Designing a minibinder against a putative bacterial nucleotidyltransferase

An exposed phenylalanine at the start of a helix is the landmark of this site on a putative bacterial nucleotidyltransferase. A second phenylalanine follows it, polar and charged residues continue along the helix, and a strand lies alongside. The structures and binding effects described here all come from computation, with nothing measured.

Target sequence: MVEMYMIWITSDRIEPTMKVKNVKIPIAQIKELCQLYHINKFALFGSVLRDDFMPNSDIDVLVEFQVGYTPGFFKLHQIQEEISQLFDGRKIDLVTPKFLNYQIRDQILDEMEVCYVAKG

Starting binder, 76 residues: SKKISEEELKKMFFEALRGNKKMSDEEKEHLFKLLFKAVKGKATKEEKKEIKKLSEDYDVDPKDFSEFVKEKEKNQ

Predicted starting complex, target first:
């Protein structure tokens, strides 16, 4: 029963808009942004996925850039602001794997909700 | 046309690195002061070496900082 239920859940199509606990995810717009900036993975983590998310909470976003396409920090700020606009102007904490220490990296990778993965 | 203030640059630098979980606020402030000094042409040889090391350790490109300052001063 559990195996059949999990297979059924994992076979669902990717929707143009998906939901996590606290926000709607504009998948089509995220895909376009990721293609523009050469992002291989876009994921949410932290309180946006939990019950302690507040109206004024930041949204924690993990991105992995293609090798050779890592932006400088002012471009990264620009990307962070563009993502903010996709979430109704809410503040975004944009994080890359290199910005994580080893102790919290595994926790974040375990808890994150992946919204986009590049094909290839 | 006005030059961007040190305080405004520092604010933007911290905002751009808000997601950097490797650097403490003290390390961010230290790197900012070195980069600002370098843009003013006043960084010593030792400070330039330190900028290079910190930039590699934390994946922060000092060229991006200098280009941003030039763009802000050009557009003012």
């Amino acid at each position: 029963m559990v195996e059949m239920y999990m297979i059924w859940i994992t076979s669902d199509r990717i929707e143009p808009t998906m939901k996590v606990k606290n926000v709607k995810i504009p998948i089509a717009q995220i895909k376009e942004l990721c293609q523009l900036y050469h992002i291989n993975k876009f994921a949410l983590f932290g309180s946006v996925l939990r019950d302690d998310f507040m109206p004024n909470s930041d949204i924690d976003v993990l991105v992995e850039f293609q090798v050779g396409y890592t932006p400088g920090f002012f471009k990264l700020h620009q990307i962070q602001e563009e993502i903010s606009q996709l979430f109704d102007g809410r503040k975004i904490d944009l994080v890359t794997p290199k910005f994580l220490n080893y102790q919290i990296r595994d926790q974040i990778l375990d808890e994150m909700e992946v919204c986009y993965v590049a094909k290839g | 046309s006005k030059k961007i203030s040190e305080e405004e640059l520092k604010k933007m630098f911290f905002e751009a690195l808000r997601g950097n979980k490797k650097m403490s606020d003290e390390e961010k402030e230290h790197l900012f002061k070195l980069l600002f000094k370098a843009v003013k042409g006043k960084a010593t040889k030792e400070e330039k070496k330190e900028i290079k090391k910190l930039s590699e350790d934390y994946d922060v490109d000092p060229k991006d900082f200098s280009e941003f300052v030039k763009e802000k001063e050009k557009n003012q």

At the outset, binder F13, A16, L17, V60, D64 and F65 gather around that landmark, target F73. Binder F68 meets target F74, and the loop after the binder's first helix reaches target D93 and F99. Each trial alters the template, meaning the best design so far, and is compared with it. Changes always refer to binder residues.

Trial 1. N20→A with D64→N gives a poorer predicted binder. In the template, N20 rests on target F99, while D64 lies against target G72 and F73 and hydrogen bonds to the F73 backbone. Asparagine keeps the shape of aspartate but loses the charge that suits a helix start, which may matter here. The variant cannot be placed reliably, however, and either change could be responsible.

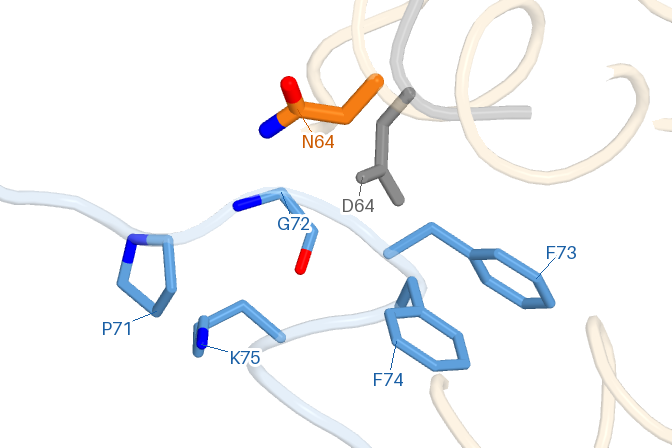
D64→N beside target G72, F73 and F74, with the old side chain gray, the new one orange and target residues blue. In every panel, a dashed line is a polar contact in that particular model; only those that persist from model to model count as bonds in the text.

Trial 2. With K3→H and E71→Y, predicted affinity is far higher. Position 3 makes no steady contact before or after. E71 makes none either, but Y71 lies against target Q78 and hydrogen bonds to target E82, so the tyrosine is the likelier contributor, though it is not tested alone. The binder also shifts: its F13 moves from target F73 to F74, its A16 and L17 pick up F74, and hydrogen bonds from its E15 to target Q80 and its R18 to target I92 disappear. Both changes enter the template.

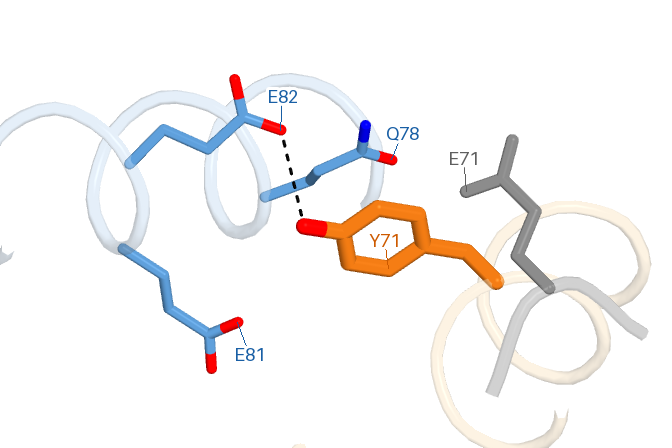
E71→Y near target Q78, E81 and E82, with the old binder laid onto the new pose.

Trial 3. Computed binding goes down sharply with A16→M and F68→L. Template A16 sits against target F74 and H77, and F68 against target F74 and Q78. Methionine may crowd the first spot while leucine covers less of the second, but no dependable model of the complex emerges to show this.

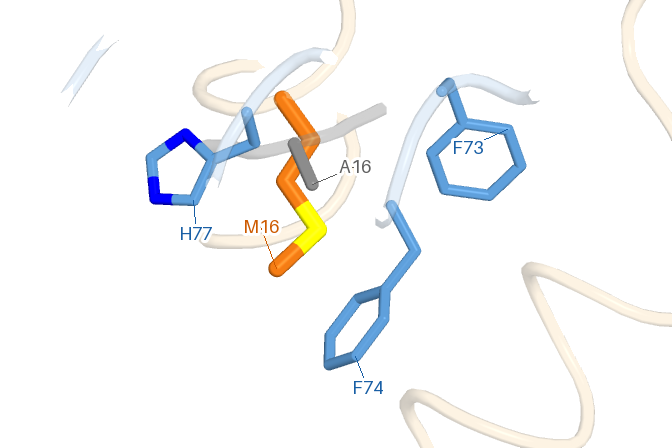
A16→M beside target F73, F74 and H77.

Trial 4. G19→Y, on its own, is predicted to bind more tightly. The glycine has no lasting contact, whereas tyrosine packs against target V95 and F99 and hydrogen bonds to target D93. A ring tipped with a hydroxyl suits this greasy patch with an acid at its edge. Binder R18 also gains a hydrogen bond to the target L94 backbone, although binder Y71 loses its bond to target E82. Y19 is carried forward.

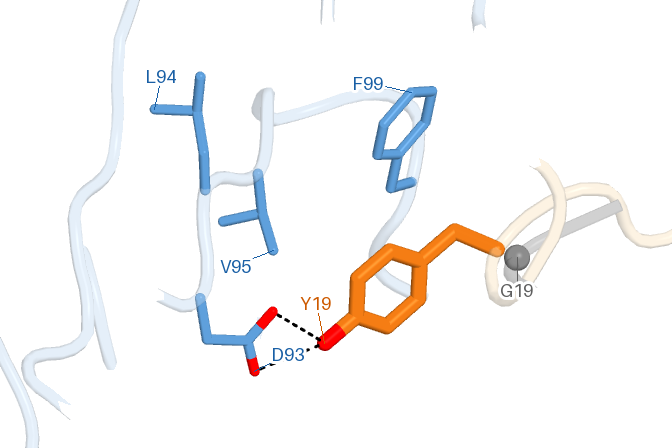
G19→Y with target D93, L94, V95 and F99.

Trial 5. The pair E15→M and L17→M is much inferior by the score. Position 15 still touches target H77, and position 17 still touches target F73 and F74, so the contacts do not explain the drop. Losing an acid beside the histidine, or swapping a branched leucine for a more flexible chain, could each contribute.

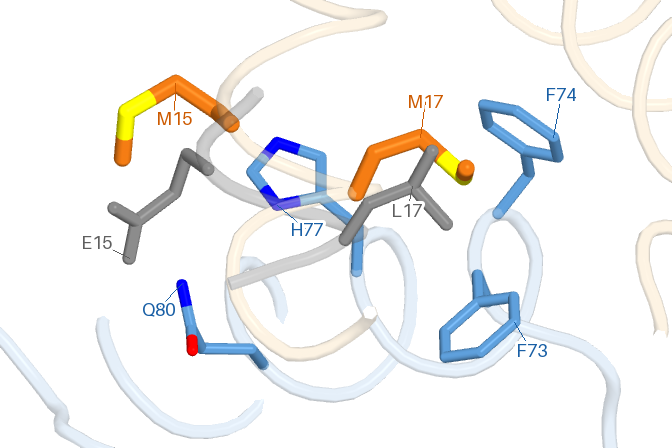
L17→M and E15→M with target F73, F74, H77 and Q80.

Trial 6. Combining E15→M with Y71→H makes a far poorer predicted binder. Again the partners are unchanged, with M15 on target H77 and H71 on target Q78. Methionine at 15 is common to this loss and the previous one, which casts suspicion on it without isolating it.

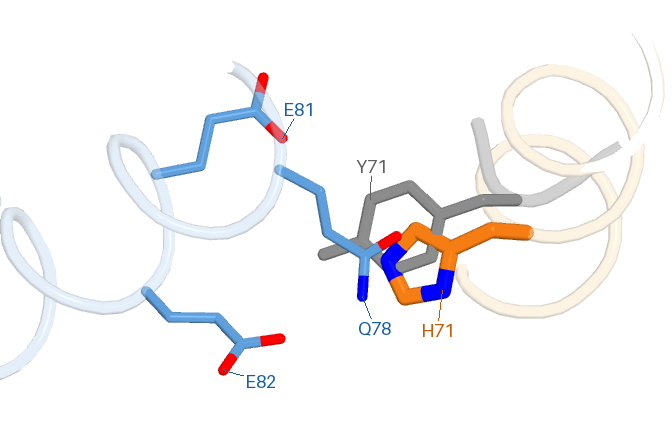
Y71→H near target Q78, E81 and E82.

Trial 7. Predicted affinity is lower for Y19→L plus Y71→E. Leucine keeps target F99 but gives up the tyrosine's contact with target V95 and its hydrogen bond to target D93. Glutamate at 71 only grazes target Q78, and binder F68 loses touch with target H77. The interface thins at both ends, so the cost may be shared.

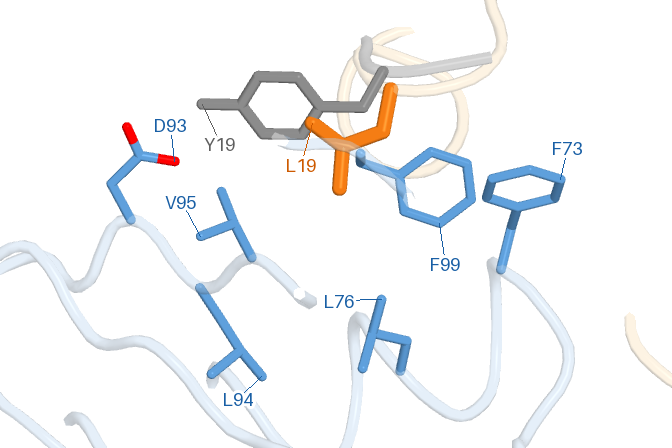
Y19→L near target D93, V95 and F99.

Trial 8. T44→S leaves computed binding essentially unchanged. Neither side chain has a steady target contact from this binder loop, so removing a methyl group plausibly matters little. The template keeps T44.

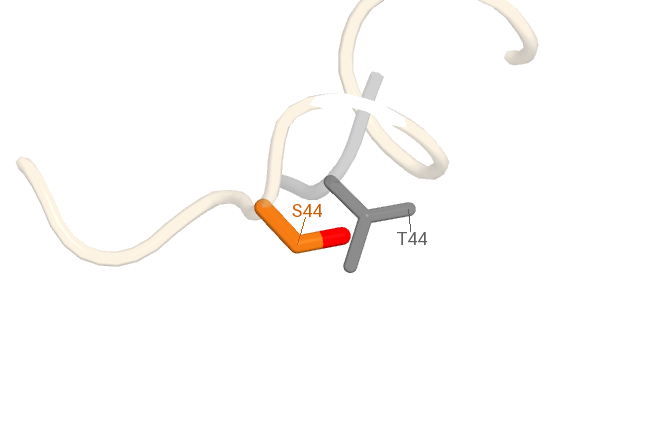
T44→S, with no target residue close enough to be drawn.

Trial 9. A variant carrying F13→R and E15→I is predicted to bind far more weakly. Template F13 packs against target F74, and E15 against target H77. Arginine would put a charge into a hydrophobic contact, and isoleucine removes the acid by the histidine. Both explanations are inferences, since the variant's placement is uncertain.

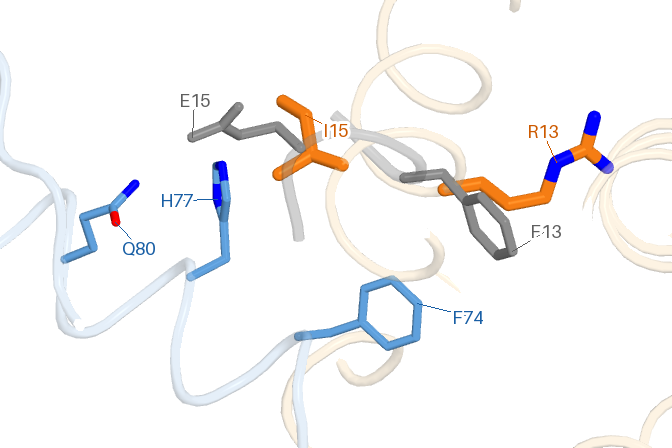
F13→R and E15→I near target F74, H77 and Q80, with the variant laid onto the earlier design's pose.

Trial 10. F65→L together with F68→L sends computed binding steeply down. Both binder rings meet target F74 in the template, and F68 also meets target H77. Leucine is still hydrophobic, so ring size and flatness may be what is missed, though there is no trustworthy pose to check.

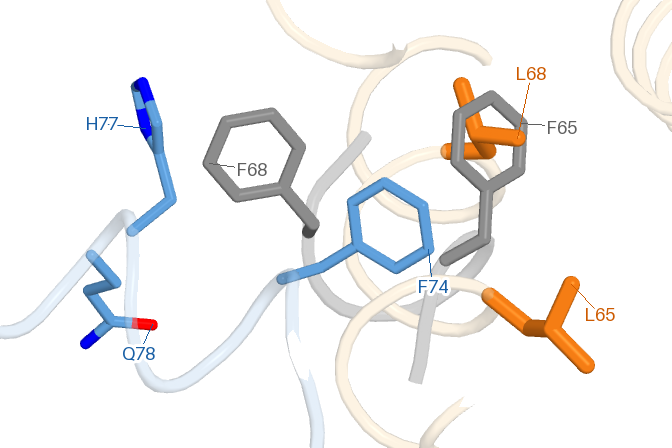
F68→L and F65→L near target F74, H77 and Q78, with the variant laid onto the earlier design's pose.

Trial 11. Y19→M and Y71→H yield a design that is inferior by the score. Methionine preserves the packing on target V95 and F99 but cannot replace the hydrogen bond to target D93. H71 stays on target Q78, while binder F68 loses target H77. As in trial 7, the result fits a role for the Y19 hydroxyl, but position 71 changes too.

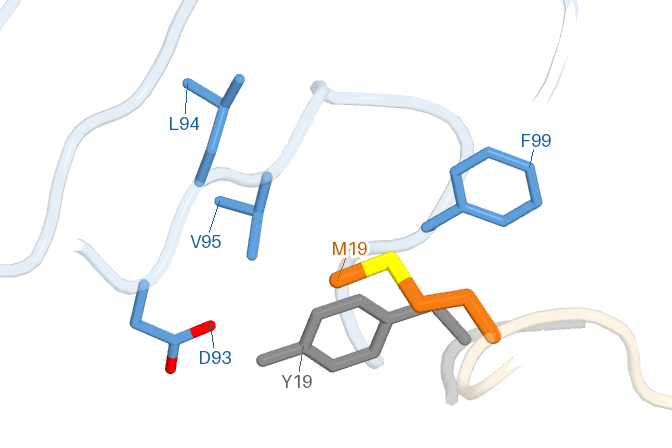
Y19→M with target D93, L94, V95 and F99.

Trial 12. Predicted affinity is much lower after D64→V and F65→L. Template D64 hydrogen bonds to the backbone of target F73, F74 and K75, the classic arrangement of an acid capping the free NH groups at a helix start. Valine cannot do that, and leucine removes a ring from beside target F74. The variant finds no convincing binding position.

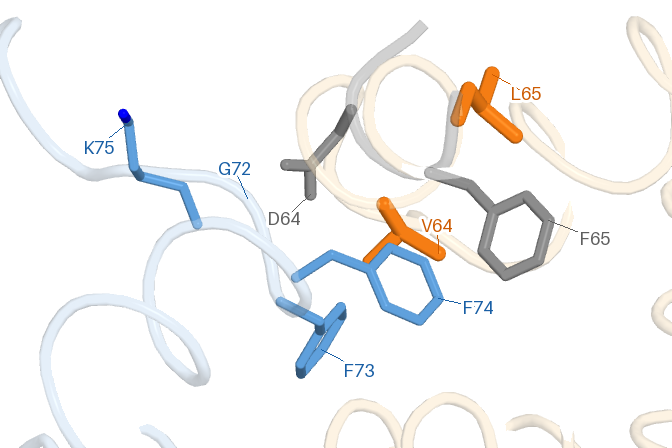
D64→V and F65→L near target G72, F73, F74 and K75, with the variant laid onto the earlier design's pose.

Trial 13. The double change A16→S and R18→S is a much poorer predicted binder. Template R18 forms a salt bridge with target D93 and hydrogen bonds to target Q80 and the L94 backbone, a span serine is too short to cover. Serine at 16 would also bring a hydroxyl against target F74. With the docking unresolved, both remain possible causes.

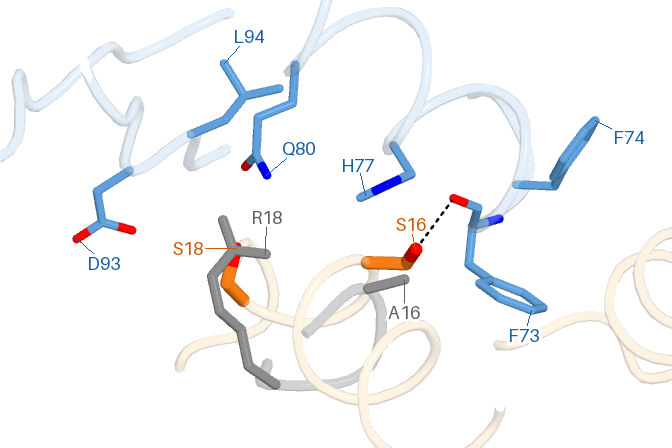
A16→S and R18→S with target F74, H77, Q80, D93 and L94.

Trial 14. With N20→K and D64→E, the design is predicted to bind much more weakly. Template N20 lies on target F73, where lysine would add length and charge. Glutamate keeps the charge of D64, but its extra carbon may spoil the fit to the target's helix start. The modelled complex is too uncertain to tell.

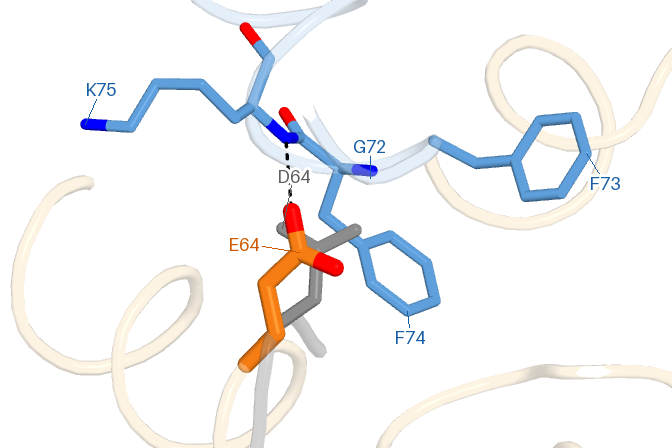
D64→E beside target G72, F73, F74 and K75.

Trial 15. Computed binding goes down a long way for N20→D with F65→Y, and no reliable pose is found. Aspartate would set a charge beside target F73, and tyrosine would add a hydroxyl to the cluster around target F74. Either could be costly to bury without a polar partner.

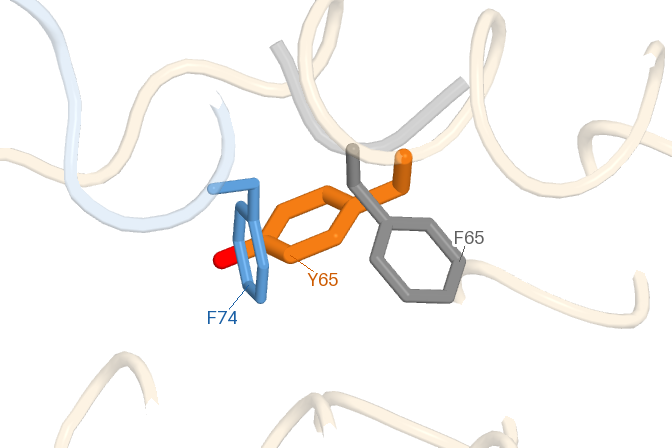
F65→Y near target F74, with the variant laid onto the earlier design's pose.

Trial 16. L17→F plus Y19→P is far inferior by the score. F17 retains the leucine's partners, target F73 and F74, but proline keeps none of the tyrosine's. Binder R18 loses its bond to the target L94 backbone, perhaps because proline constrains the loop, and binder E15 and V60 lose target H77 and F74 respectively. Binder Y71 regains its hydrogen bond to target E82, evidently too little to compensate.

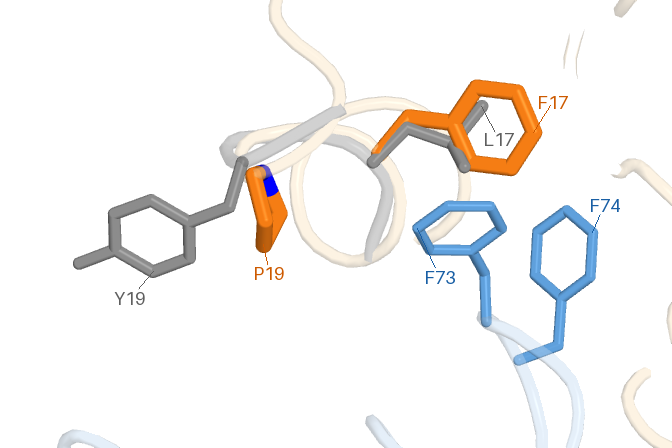
Y19→P and L17→F with target F73 and F74, the old binder laid onto the new pose.

Trial 17. M12→E with F68→Y produces a better predicted binder. M12 only brushes target H77, whereas E12 hydrogen bonds to it, despite lying near the like charge of target E81. Y68 keeps the ring contacts with target F74 and H77, extends to target Q78 and E81, and hydrogen bonds to E81. Both changes supply partners for the polar stretch of the target helix, so either may help, and both join the template.

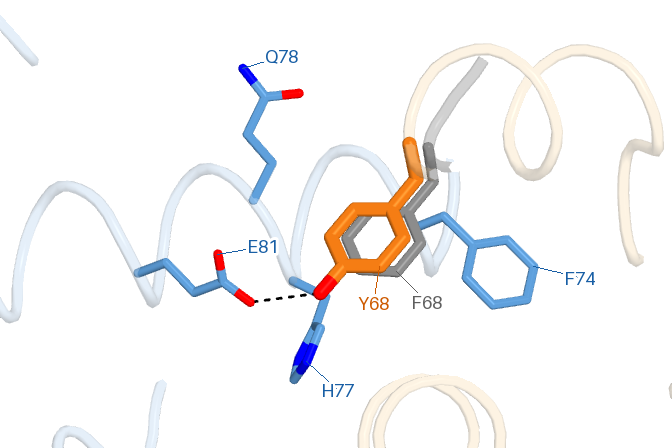
F68→Y with target F74, H77, Q78 and E81.

Trial 18. For A16→F and Y19→I, predicted affinity is far lower. Phenylalanine is probably too bulky for the alanine's place against target F74 and H77, and isoleucine cannot offer the tyrosine's hydrogen bond to target D93. The new contacts cannot be modelled with confidence.

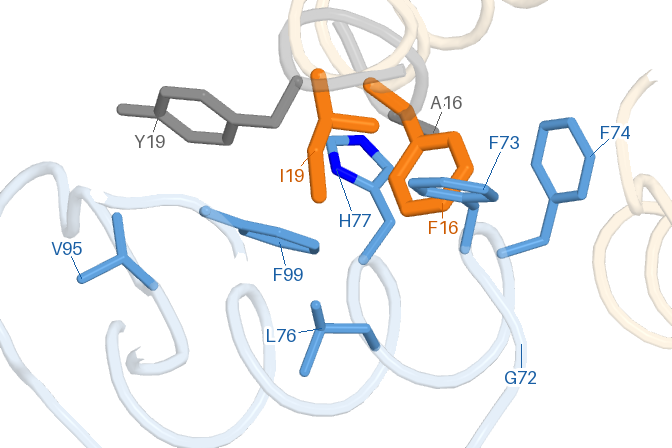
Y19→I and A16→F near target F73, F74, H77, V95 and F99, with the variant laid onto the earlier design's pose.

Trial 19. The single change A16→I is predicted to bind more weakly. Isoleucine keeps target F74 and H77 and adds F73, and binder Y71 gains a hydrogen bond to target E81. Yet binder E12 loses its bond to target H77, binder E15 its packing there, and binder R18 its bond to target Q80. The larger side chain seems to wedge its neighbours away from the target.

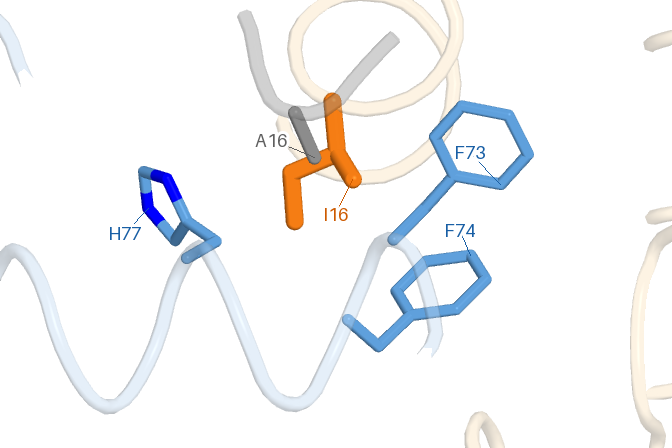
A16→I beside target F73, F74 and H77.

The best design overall comes from trial 17 and carries K3→H, M12→E, G19→Y, F68→Y and E71→Y. It has a confidently modelled interface and is predicted to bind far more tightly than the start.

Final binder: SKHISEEELKKEFFEALRYNKKMSDEEKEHLFKLLFKAVKGKATKEEKKEIKKLSEDYDVDPKDFSEYVKYKEKNQ

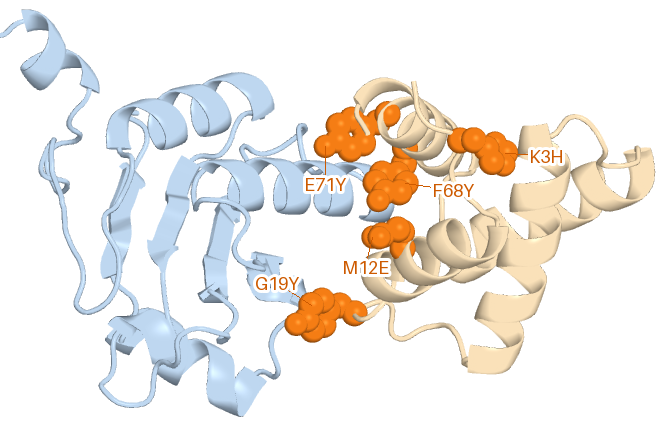
The whole final complex, with the target pale blue, the binder pale orange and side chains that differ from the start as orange spheres.

The predictions favor a close hydrophobic fit around target F74 and F73, built from binder F13, A16, L17, V60, F65 and Y68, with position 16 kept small. Beside this cluster, they favor a short acid at binder 64 to cap the target helix. Along the target's strand, the preferred binder residues are R18 for target D93 and the L94 backbone, and Y19 for target D93, V95 and F99. On the polar stretch of the target helix, the best model puts binder E12 and E15 by target H77, binder Y68 and K72 by target E81, and binder Y71 on target Q78.

The predictions argue against bulk at binder 16, replacing the tyrosines at 19 and 71, shrinking the rings at 65 and 68, adding polar groups at 13 or 65, and giving up E15, R18 or D64. Among the retained changes only G19→Y is tested alone, as is A16→I among the losses, so the other preferences rest on paired changes and are less certain.